Mutating a minibinder against an Mrr domain protein

An arginine stands out at this binding site, reaching from a strand of the target toward acidic side chains on the binder's first helix. The target is a bacterial type IV restriction endonuclease Mrr domain-containing protein, possibly just one domain of it, and the binder is a 94-residue minibinder. Every structure and outcome here comes from a computed prediction of the interface, and none is measured.

Target sequence: MRPIFTIHAGEYLVATKIEENFPDARVWVPSKDDGIDLLVTNREHSKSISLQVKFSKDYLGNNVKPEIAQGIKSGGWWTFNREKIETSPADYWILVTYSFHSRDFDFIFIKPSELVDLYDSLGNRERINSYIWVTKSAQCWETRGLGKKEQISIANGTYNDPSRSLTSHLNNWSSIHAICPQGS

Starting binder sequence: HSVMIEAIKNMLDAQEYVDFDYVNKKRKDIDEEEDDSELLDDILSSSLRLVGKGASEEDVRKFMSERLGLDDTDKNFLIIFNTTMNSVKKYQAQ

Predicted structure:
């Protein structure tokens, strides 16, 4: 059972964003932590989407040269267990990043199956250390293990490795819109 | 909502100025994979809970000193404490 006065910052940010953008949405916080942080329903409670939220502060700090950092908005870092992603009961995972420089957040919407597929294609094992960059040009890449040449091309907007792309998931609220369409 | 979001941003910005390597050496429960954001989120959540139960600022100060393993005159303590209490105050004012 969660503490009465406690909600994690990432969950609060997601819930607030949903409520701001989707007036017909209802956001519910489960009392039991079973791998679902939020439940989102339409107004009638006839449709629902369950969410797992993973928050990361900005890890771009001292590990990236200034000329590279200028093109990058934020870099999140997560440690995952592959089995927990694969067996997740949530419909979507939301990876939330914070940018120290711009003082705002980005949201990466991805199904657990799509996230596992991405990590499998990169050769990740059961324990996953993932570094995900959001660029100032609204691109999103998994960057763990990339060298300076690739980092420069990401910062310049010329990088193109589809196996690492999360751009289509970046700030993509379409799953919420599908159950809470505006103007219906 | 905007007041609480700004308070969260201020707490996250404080992470830039905190020496977490030093703080983590002072804590007994070191998990090398523990996220520094998770520590600060726990501190904010627990402080909101304490204040909601009527705890004084001094009670929160004692909680945080014990949680962080830091003297309440330590600069890292002061950054975290002041940011947390500013966030708690803004939340209570909503």

Each mutant is made from the best design so far, called the incumbent, and compared with it. Mutated positions always belong to the binder.

1. Q: Do E to D at position 6 and D to T at position 13 reduce predicted affinity? A: Yes, they reduce it. In the starting design, E6 and D13 on helix 1 form salt bridges with target R103, and D13 also hydrogen-bonds to target Y98. The mutant cannot be placed reliably, but shortening one acid and removing the other plausibly undermines the pairing with the arginine.

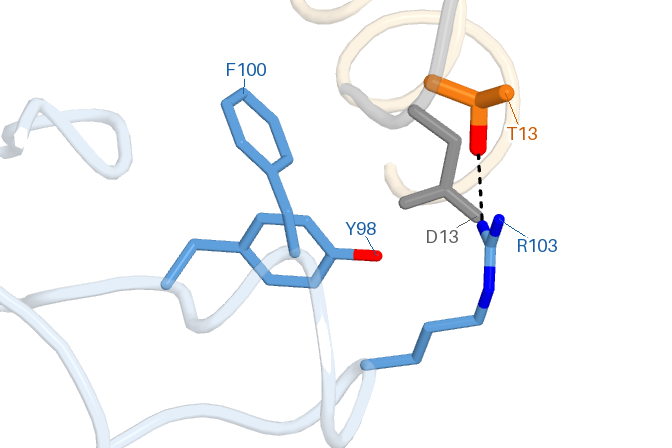
D to T at position 13, with the old side chain gray, the new one orange, and target Y98, F100 and R103 blue. These views use one predicted model apiece and draw its polar contacts as dashes; the discussion ignores those that don't recur across predictions.

2. Q: Might N to W at position 10 and L to V at position 12 make a weaker binder? A: Yes, a weaker one is predicted. The incumbent's N10 hydrogen-bonds to target R103, while L12 rests against target F55, Y98 and F105. The mutant's placement is uncertain, though tryptophan may forfeit the hydrogen bond and valine may fall short of the rings.

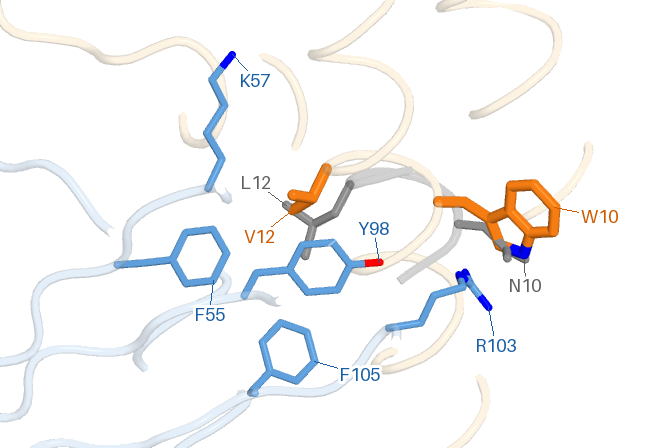
L to V at position 12 and N to W at position 10, with target F55, Y98, R103 and F105.

3. Q: How does a mutant with D to L at position 41 and K to I at position 53 fare? A: It fares far better in the prediction and becomes the incumbent. On helix 3, D41 hydrogen-bonds to target H8 and the backbone of target A9, whereas L41 nestles against target A9 and F55. I53 gains a contact with target I4. Replacing a charge beside a nonpolar patch probably helps, although neither mutation is tested alone.

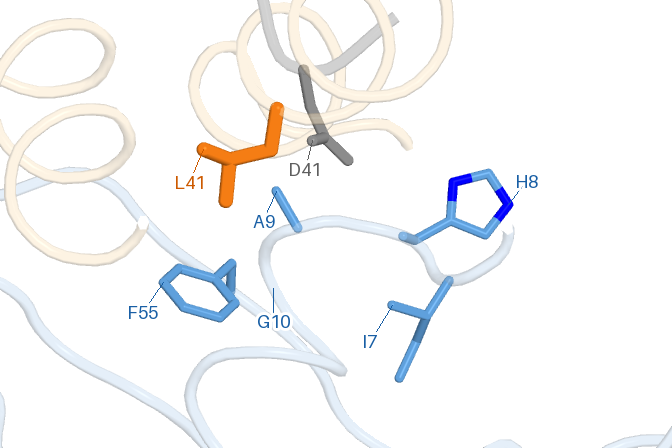
D to L at position 41, with target H8, A9 and F55.

4. Q: If S to R at position 45 and Q to N at position 92 were the only differences, would binding remain the same? A: No, it is expected to decrease. S45 touches target F5 and H8 and hydrogen-bonds to the backbone of target A9. R45 keeps only the F5 contact, suggesting that a small polar group fits better here. N92 also loses glutamine's faint contact with target R2.

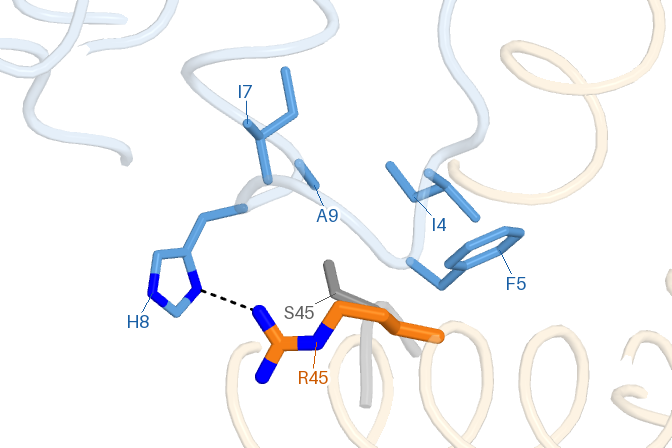
S to R at position 45, with target F5, H8 and A9.

5. Q: Do S to D at position 2 and I to K at position 53 tighten or loosen the modelled complex? A: They tighten it, and both are carried forward. S2 has no lasting partner, but D2 lies against target Y12 and hydrogen-bonds to it, a natural role for a carboxylate beside tyrosine. The restored K53 still touches target I4, so that contact does not require isoleucine.

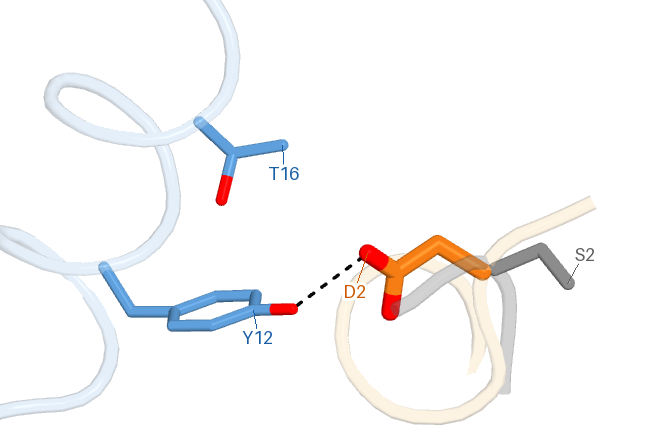
S to D at position 2, with target Y12 and T16.

6. Q: After E to Y at position 6 and I to N at position 8, does the binder bind more or less avidly? A: Far less avidly, the prediction says. Y6 only grazes target R103, where E6 forms a salt bridge. I8 sits against target A9; N8 keeps that contact, bonds to the alanine's backbone and reaches target L13. The lost charge pair and the cost of burying an amide may outweigh these additions.

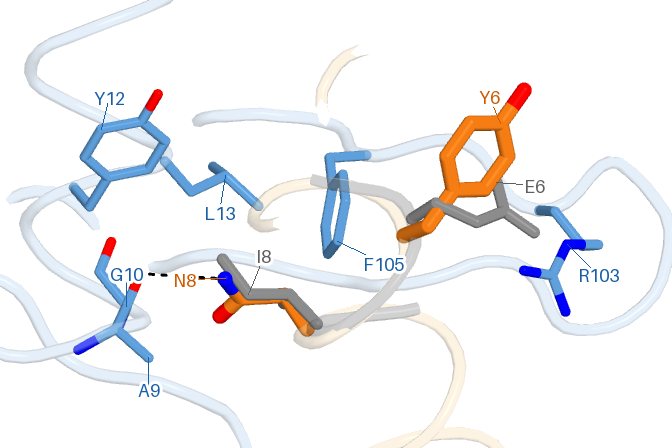
I to N at position 8 and E to Y at position 6, with target A9, L13 and R103.

7. Q: Does E to F at position 38 reduce predicted affinity? A: No, it leaves it about as is, and the incumbent stays. E38 on helix 3 leans on target F55, while F38 meets target H8, with a backbone hydrogen bond as well. Binder D42 also picks up H8, so the gains may simply balance the loss.

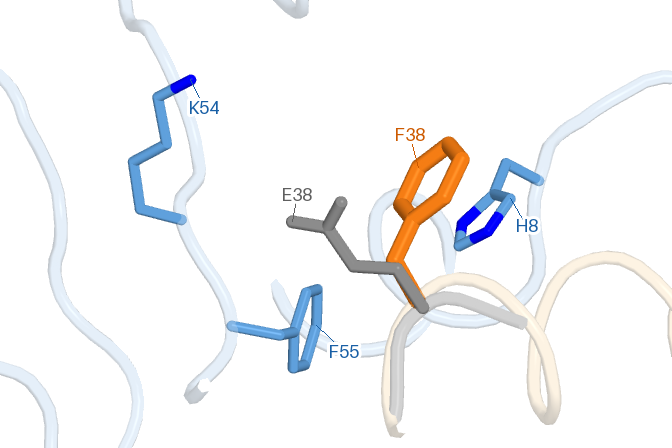
E to F at position 38, with target H8, K54 and F55.

8. Q: Might K to D at position 9 and S to L at position 37 make a weaker binder? A: Not weaker, just roughly equivalent in the model, and neither is kept. K9 lies along target Y98, R103 and F105 and bonds to the arginine's backbone. D9 loses all of this, and binder E6 and N10 lose their bonds to R103. L37 trades a hydrogen bond to the backbone of target S56 for packing against target S56 and K57. The contacts do not readily explain why such losses cost so little.

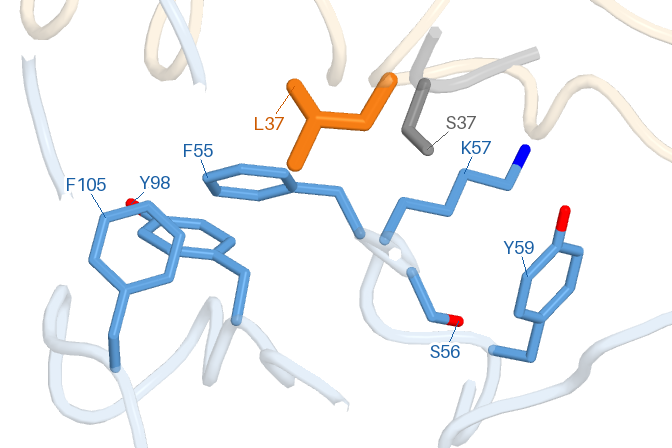
S to L at position 37, with target F55, S56 and K57.

9. Q: How does a mutant with M to L at position 4 and S to D at position 37 fare? A: It is predicted to fare worse. M4 spans target F5, A9 and Y12, but the branched L4 misses A9. D37 gives up serine's backbone bond and merely brushes target F55, S56 and K57. Since leucine at 37 also loses that bond, the added charge or the poorer fit at position 4 seems a likelier cause.

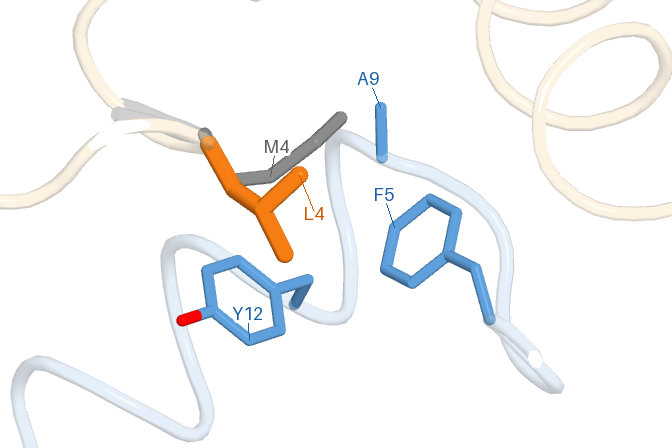
M to L at position 4, with target F5, A9 and Y12.

10. Q: With only L to Y at position 41 and L to W at position 48, would binding remain the same? A: No, predicted binding falls sharply. Y41 contacts target I7, H8 and A9 but abandons leucine's contact with target F55, and W48 loses the hold that L48 has on target F5. The binder shifts on the target, suggesting that one or both rings are too bulky for this face of helix 3.

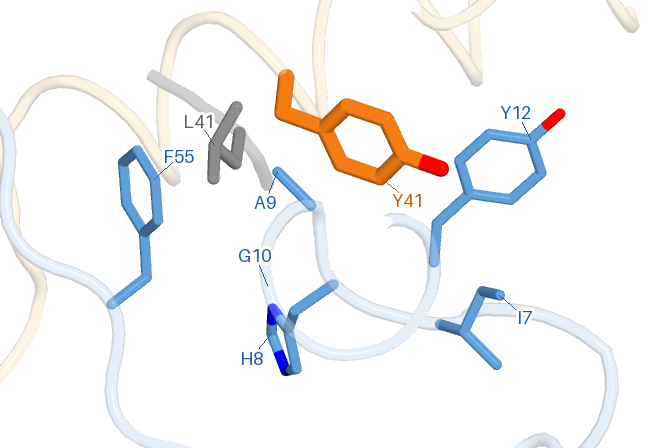
L to Y at position 41, with target I7, H8, A9 and F55.

11. Q: Do I to Y at position 8 and S to I at position 45 tighten or loosen the modelled complex? A: They loosen it. Y8 keeps target A9 and adds target Y12, but may crowd binder M4, which loses target F5 and A9. I45 only skims target F5 and I7, and has no hydroxyl to bond with the A9 backbone as serine does.

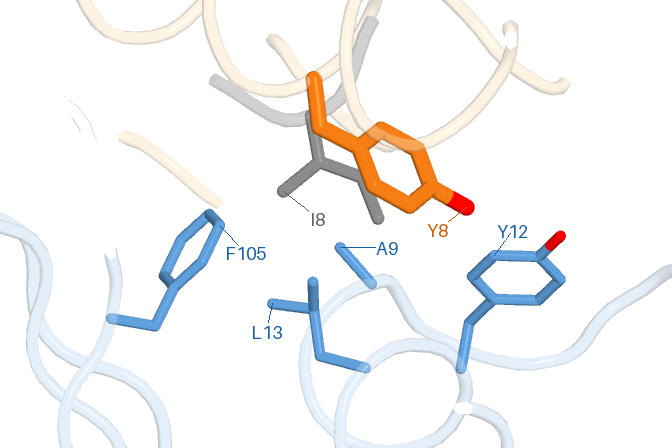
I to Y at position 8, with target A9, Y12 and L13.

12. Q: After S to A at position 37 and Q to F at position 92, is binding more or less avid? A: Apparently neither; predicted binding looks about unchanged, so the incumbent stays. A37 drops the hydrogen bond to target S56, which again appears dispensable. On helix 5, F92 still touches target R2, exchanging a backbone hydrogen bond there for contact with target P3.

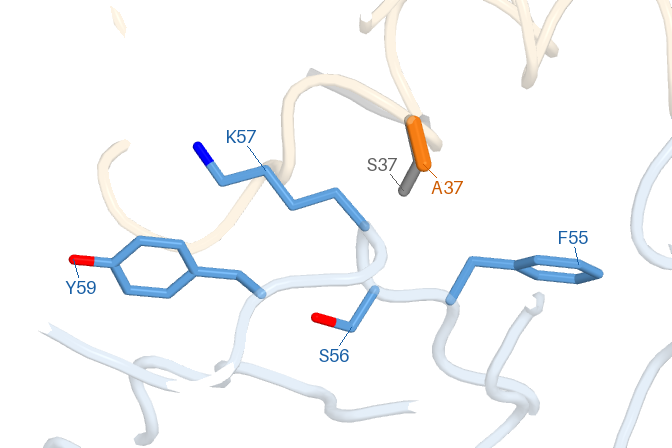
S to A at position 37, with target F55, S56 and K57.

13. Q: Does D to T at position 35 reduce predicted affinity? A: No, it raises it, and this mutant becomes the incumbent. In a binder loop, D35 touches target S56 and forms a salt bridge with target K57. T35 gives up the bridge but stays against both, while also reaching target F55 and hydrogen-bonding to its backbone. Threonine's hydroxyl and methyl groups seem to suit this mix of backbone and ring better than a charge does.

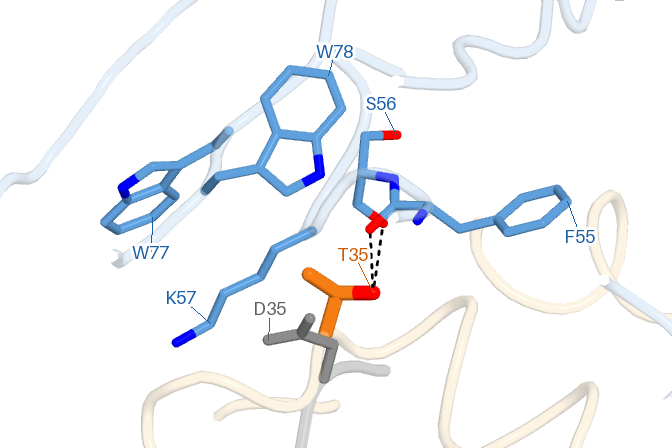
D to T at position 35, with target F55, S56 and K57.

14. Q: Might E to N at position 33 make a weaker binder? A: Yes, it is computed to be weaker. E33, in the same loop, forms a salt bridge with target K84, whereas the shorter, neutral N33 finds no stable partner. As the mutation comes alone, the lost bridge is the likely reason.

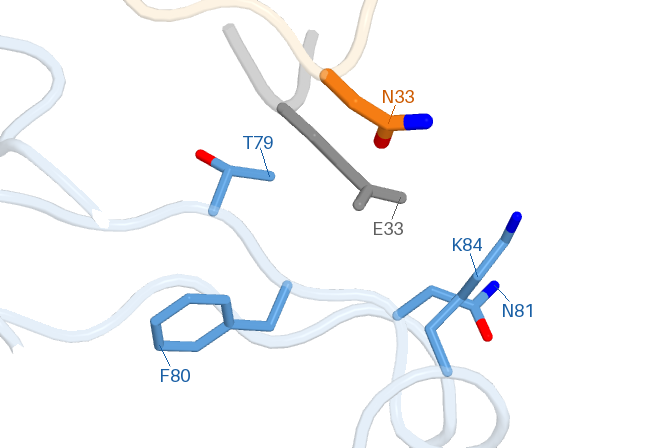
E to N at position 33, with target T79, N81 and K84.

15. Q: How does a mutant with L to W at position 44 and A to W at position 93 fare? A: It fares worse in the model. W44 presses on target A9, which L44 hardly reaches, and position 93 stays out of steady contact either way. Meanwhile binder M4 loses target F5 and binder Q92 loses its packing against target R2, so the added bulk may disturb other contacts.

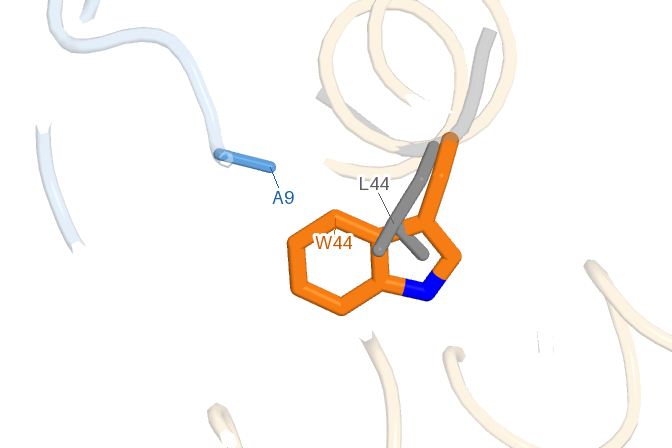
L to W at position 44, with target A9.

The best design overall is mutant 13, which ranks far above the start in the predictions. It carries S to D at position 2, D to T at position 35 and D to L at position 41.

Final binder sequence: HDVMIEAIKNMLDAQEYVDFDYVNKKRKDIDEEETDSELLLDILSSSLRLVGKGASEEDVRKFMSERLGLDDTDKNFLIIFNTTMNSVKKYQAQ

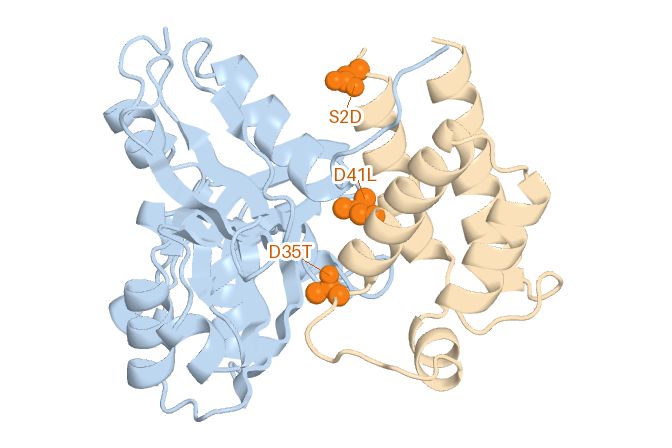
The whole final complex, with the target pale blue, the binder pale orange, and side chains that differ from the start as orange spheres.

Along helix 1, the predictions favor acids at positions 6 and 13 and asparagine at 10 facing target R103. They also favor nonpolar side chains at 4, 8 and 12, which together cover target F5, A9, Y12, Y98 and F105, and an aspartate at 2 beside target Y12. Along helix 3, they favor leucine at 41 against target A9 and F55, a small hydrogen-bonding serine at 45, and leucine at 48 against target F5. These preferences rest on paired mutations. The cleanest evidence is in the loop, where glutamate at 33 suits target K84 and threonine at 35 suits target F55.

Positions 9, 37, 38 and 92 appear to tolerate some change. The predictions disfavor mutants that alter the acids facing target R103 or K84, or that put large aromatic rings in place of the aliphatic side chains at 8, 41, 44 and 48.